Biochemist: How does the starting minibinder sit on its target, a phosphoesterase from Halobacteriales?

Target sequence: MIAVFADTHETDSPQLSESADQTLEDAEYVVHAGDFTTPAVHDAFDRRAEELLAVQGNSDTPALCDRLPRVRTVDWEGWTLLVTHGHEHDSTTLPLLGREREADLAIVGHTHRPGIEEIGGLPVVNPGSHADPRGGPPTYAQLQGRDGRIAVDVRNVEGESVSRRCVDME

Starting binder: SRKRELRKKIYRLLTRLFLIIKNKSPNDKEAKEEGIDIMKELSESIEEFEKLAPGEVEEPYIYQHMAFTLFYEKFILQ

Predicted complex (target, then binder):
Amino acid sequence: MIAVFADTHETDSPQLSESADQTLEDAEYVVHAGDFTTPAVHDAFDRRAEELLAVQGNSDTPALCDRLPRVRTVDWEGWTLLVTHGHEHDSTTLPLLGREREADLAIVGHTHRPGIEEIGGLPVVNPGSHADPRGGPPTYAQLQGRDGRIAVDVRNVEGESVSRRCVDME
Amino acid sequence: SRKRELRKKIYRLLTRLFLIIKNKSPNDKEAKEEGIDIMKELSESIEEFEKLAPGEVEEPYIYQHMAFTLFYEKFILQ
């Protein structure tokens, strides 16, 4: 299982709910799609995660940006996951980047809008923001492999599913 | 494989060209020169890719046409 966060926008510590904390601790990978925003918050994720896979966002401090890539890929259960914050791409370039990296799914942040959508034939997951939601509940996400599919589940801070979808791989 | 690497190169070049179109001023001589170089390399790469994978060039050609049209309008034709 992969735990997915973005846009945590904290200065001292992650400030996660009990359900988000449990998901983070249960995950084999923790993906953070950027905007932590400080090294202290990043390092707190890193100390608790079995493996933290992170990219920089547009609001991250310079010290953190020097440590993190803008784009990365994650190989997981035979799939390739693209991770980028999304502030440098649009509905044209994001799927082209996906083709270049041979991605089956992308994980983004930036808009703070949780959900799953297809952009140019690329499934795109946004976990939303746990600390700074905009127009909706605070959220995070998890990914699970199920019968040759990726089960994407966006959850609120009580651990209740607010969006759930299985993504068929092409 | 040669086919896989060439496909990745084509999409990398397309992505870079669209980013130049979006973010660079038409008066940016370095950006214009980079765009022209990308367009040449992209044409050569798609031609080579077509020989390796003739049934897989439709999407690359669609994006190439779109990007070349937009680049010419912004940086060449004004």

Structural biologist: Every structure and binding verdict here is computed, not measured. In binder helix 1, Y11, F18 and L19 lie against a helical stretch of the target carrying T92, T93, L96, R99 and E100. Binder R4 and K8 meet target E102, R12 meets target E100, and K22 pairs with target D90. From helix 3, E59 pairs with target R99 and Y63 touches target L96.

Biochemist: Is the binder substitution K22R a gain, a loss or neutral for binding?

Structural biologist: A predicted gain, so it enters the working design. Lysine's salt bridge to target D90 gives way to a hydrogen bond with the target's E88 backbone and packing against H89. Arginine's broad, flat tip may suit this loop better than lysine's amine.

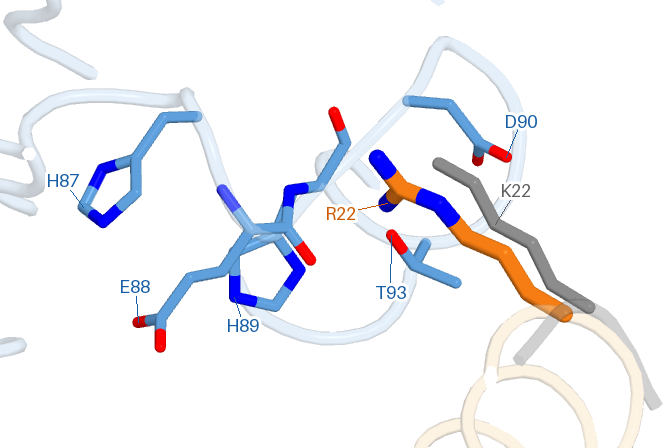
K22R near target E88, H89 and D90, with the old side chain gray, the new one orange and target residues blue. These views use one predicted model apiece and draw its polar contacts as dashes; the description keeps to bonds found in a majority of the models.

Biochemist: Should Y72K be considered a gain of binding?

Structural biologist: No, it is predicted to be neutral, and Y72 stays. Neither side chain at this helix 3 position keeps contact with the target.

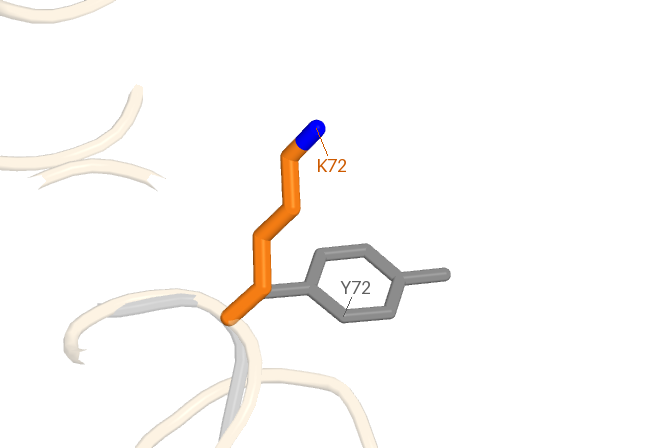
Y72K, with no target residue close enough to draw.

Biochemist: Is F18Y likely to reinforce the interaction?

Structural biologist: No, it is expected to undermine it, so F18 remains. Both rings rest against target T92 and L96, and binder R22 even gains a salt bridge to target D90. The added hydroxyl may be costly to bury.

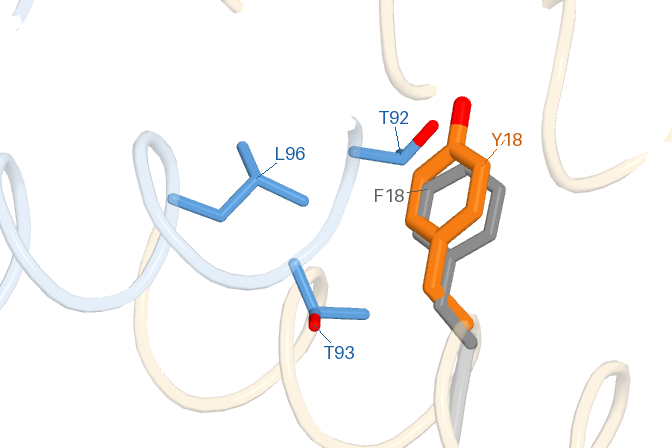
F18Y beside target T92, T93 and L96.

Biochemist: How would you label L14V: gain, loss or neutral?

Structural biologist: A large predicted loss, so L14 stays. Both residues only graze target L96, so the contacts don't explain it. Valine branches close to the backbone and may destabilize helix 1 or its packing within the binder.

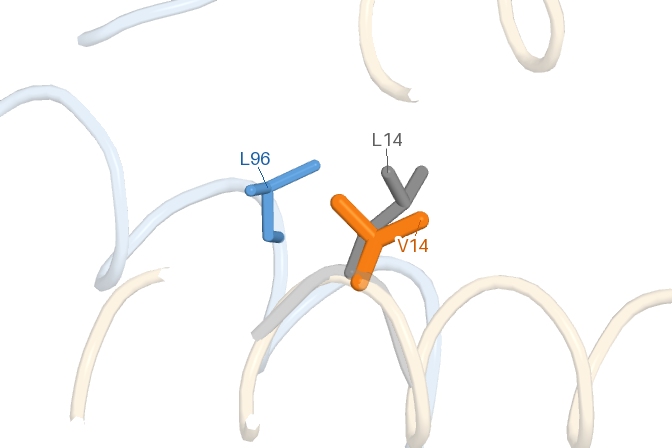
L14V beside target L96.

Biochemist: Does Y11F count as a gain?

Structural biologist: No, it loses predicted binding, and Y11 is retained. Either ring lies against target L96, R99 and E100. The hydroxyl may suit those charged neighbors, though no specific lost bond accounts for the result.

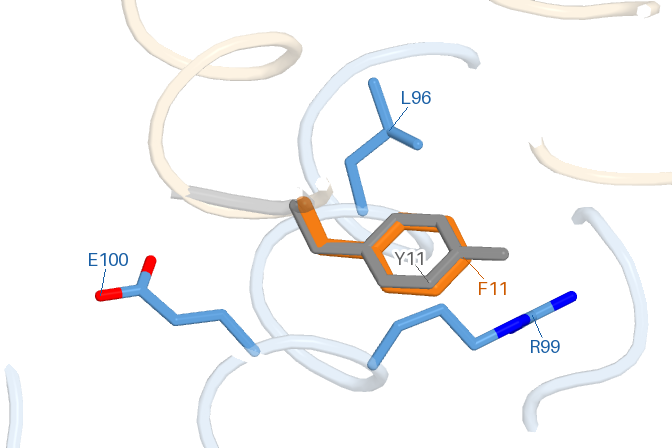
Y11F beside target L96, R99 and E100.

Biochemist: Would R12E strengthen the interaction?

Structural biologist: No, it is predicted to weaken it greatly and is dropped. Glutamate still touches target E100, but now sets one negative charge against another. That repulsion probably outweighs the closer contact of binder L14 with target L96.

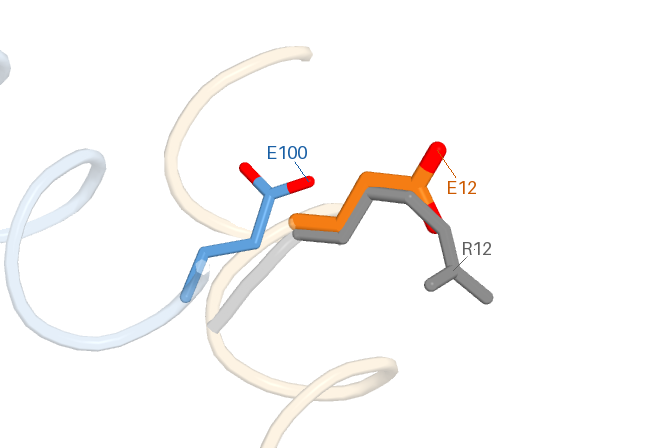
R12E beside target E100.

Biochemist: Gain, loss or neutral for I62F?

Structural biologist: Neutral in the prediction, so I62 stays. Neither isoleucine nor the larger ring steadily reaches the target from this spot in helix 3.

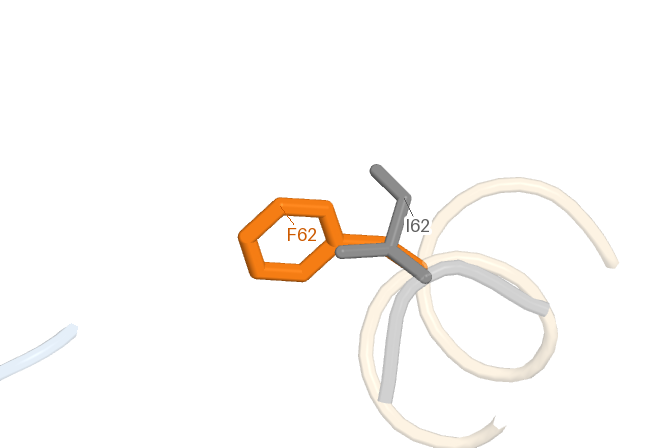
I62F, with no target residue within drawing range.

Biochemist: Is F18W a gain-of-binding variant?

Structural biologist: No, modelled binding falls, and F18 is kept. Tryptophan still meets target T92 and L96. Binder T15 adds a hydrogen bond to the target's L96 backbone and contact with L97, while binder R22 pairs with target D90. These additions don't explain a loss, but tyrosine and tryptophan are both larger and more polar than phenylalanine, which may simply fit best.

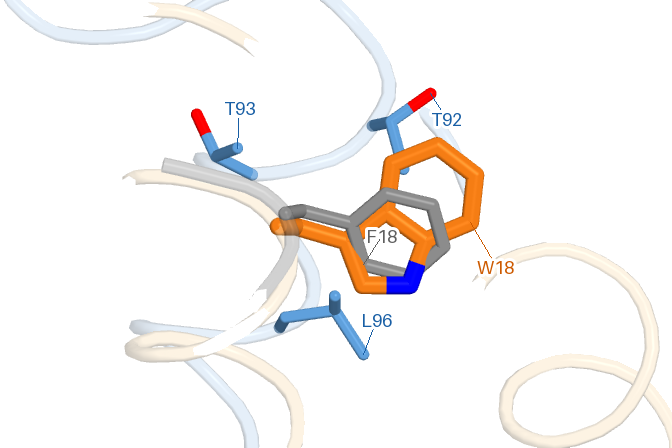
F18W beside target T92, T93 and L96.

Biochemist: Is the interaction likely to be reinforced by R22E?

Structural biologist: No, it is predicted to stay much as it is, and R22 remains. The contacts with target E88 and H89 vanish, and glutamate sits near the similarly charged target D90. The contacts don't explain this tolerance, which cautions against calling arginine's hydrogen bond essential.

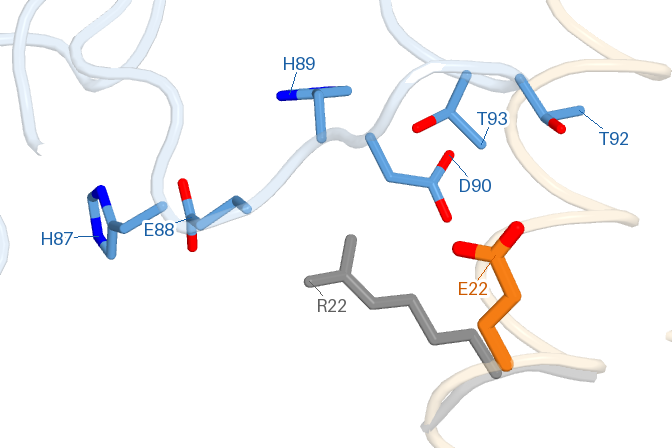
R22E near target E88, H89 and D90.

Biochemist: Which label fits Y63I?

Structural biologist: A predicted loss, so Y63 stays. Both residues touch target L96 from helix 3, but binder K8 loses contact with target E102. The aromatic ring may cover the leucine better or help seat the binder.

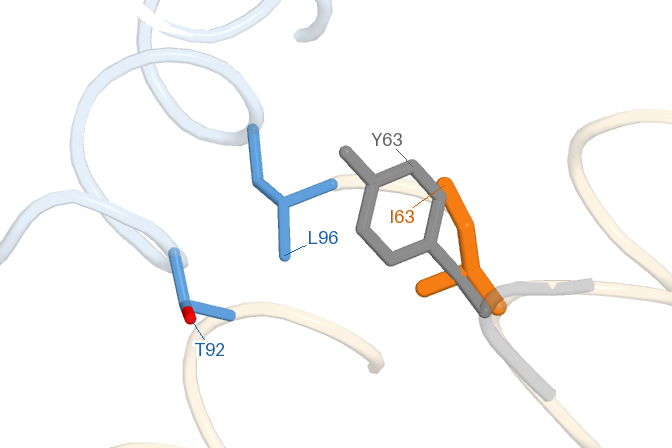
Y63I near target T92 and L96.

Biochemist: Should T15I be considered a gain?

Structural biologist: Yes, it gains predicted binding and joins K22R in the working design. From helix 1, threonine only brushes target H89, T93, L96 and L97, whereas isoleucine settles against both leucines, plausibly a better hydrophobic match. Binder R12 also shifts from packing against target E100 to a salt bridge with it, and binder K8 loses contact with target E102.

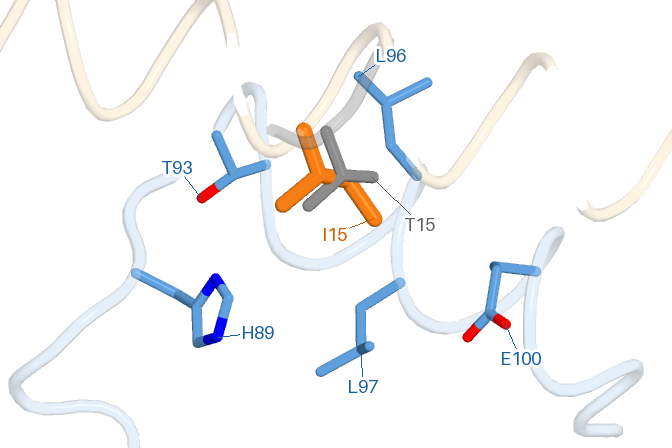
T15I among target H89, T93, L96, L97 and E100.

Biochemist: Is E59K likely to strengthen the interaction?

Structural biologist: No, it is expected to weaken it, so E59 remains. Lysine touches target R99, but the salt bridge is replaced by two neighboring positive charges, the likely cause. Binder R12 also regains packing against target E100.

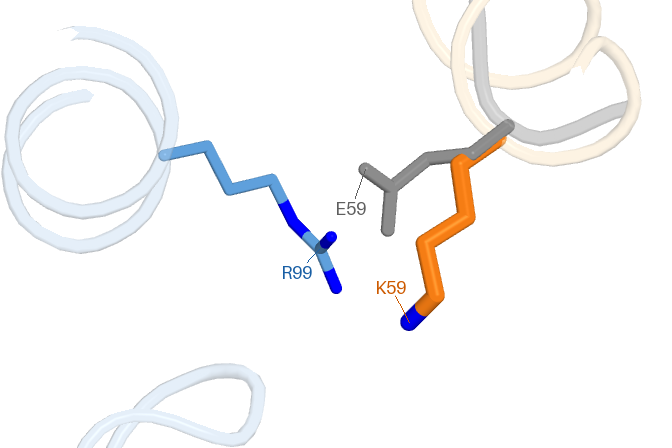
E59K beside target R99.

Biochemist: Is H65K a gain, a loss or neutral?

Structural biologist: This step is computed to be neutral, and H65 stays. Neither residue makes a lasting target contact from this part of helix 3.

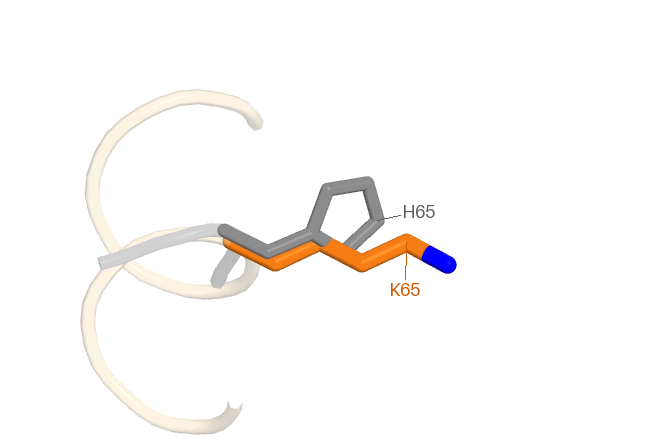
H65K, with no target residue near enough to show.

Biochemist: Does I15E gain binding?

Structural biologist: No, predicted binding drops sharply, so I15 is kept. Glutamate hydrogen-bonds to target H89 and still touches L97, but gives up L96. Binder R22 loses a hydrogen bond to the target's H89 backbone, while binder R12 and L14 gain packing against target E100 and L96, respectively. Burying a charge beside the leucines probably costs more than the new contacts return.

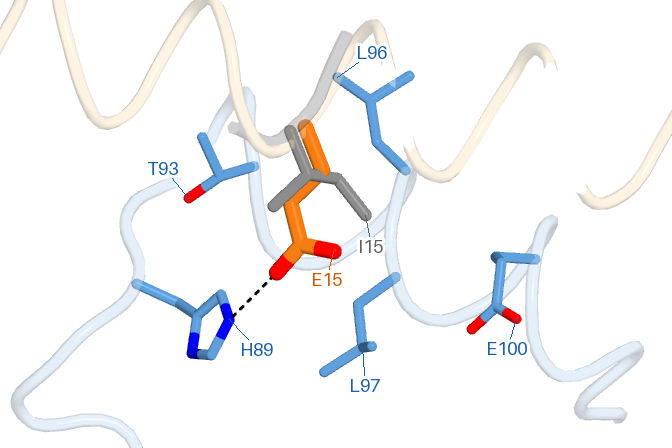
I15E among target H89, T93, L96, L97 and E100.

Biochemist: Would D37E reinforce the interaction?

Structural biologist: No, it is expected to leave it about the same, so D37 remains. This helix 2 position keeps its charge and has no steady hold on the target either way.

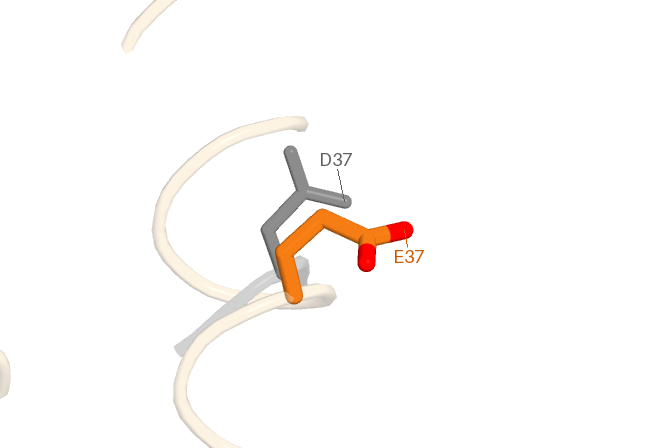
D37E, with no target residue close enough to draw.

Biochemist: How would you label E58G?

Structural biologist: Neutral by prediction, and E58 stays. Neither residue engages the target steadily from this helix 3 position, though binder R12 picks up packing against target E100.

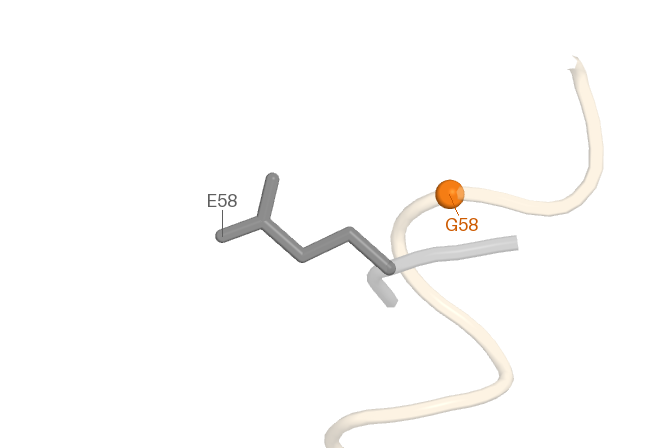
E58G, with no target residue within drawing range.

Biochemist: Should R12A count as a gain of binding?

Structural biologist: No, predicted binding is about the same, and R12 is retained. Alanine gives up the salt bridge to target E100 but still touches it. Set beside R12E, this suggests that avoiding a negative charge here matters more than supplying a positive one.

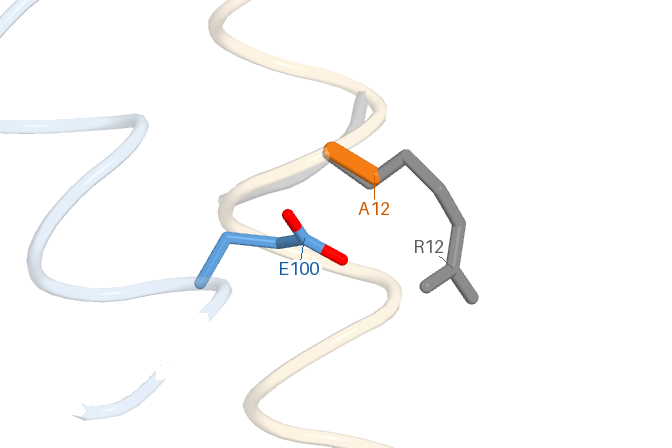
R12A beside target E100.

Biochemist: Which design comes out best overall?

Structural biologist: The one carrying K22R and T15I. It is predicted to bind far better than the start, with a confidently modelled interface.

Final binder: SRKRELRKKIYRLLIRLFLIIRNKSPNDKEAKEEGIDIMKELSESIEEFEKLAPGEVEEPYIYQHMAFTLFYEKFILQ

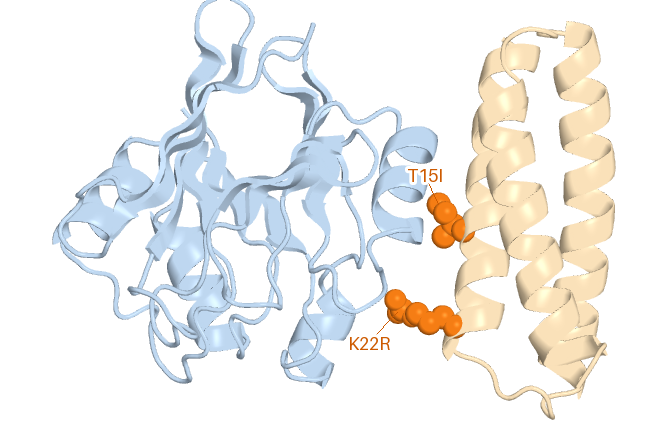
The final complex, with the target pale blue, the binder pale orange and the K22R and T15I side chains as orange spheres.

Biochemist: What does this target want from a binder?

Structural biologist: The predictions favor a hydrophobic center over target T92, T93, L96 and L97. On the binder, that means isoleucine at 15, phenylalanine rather than a larger, more polar ring at 18, and tyrosines at 11 and 63. Leucine is strongly preferred to valine at 14, despite little direct contact.

Around that center, they favor glutamate at 59 facing target R99, and arginine over lysine at 22 by the target's E88 to D90 loop, although glutamate is tolerated there. Position 12 accepts arginine or alanine. Binder R4 and L19 also make contacts but are untested, and the substitutions away from the interface change little. The main things to avoid are a charge at 15 against the target's leucines, an acid at 12 beside target E100, and a positive charge at 59 facing target R99.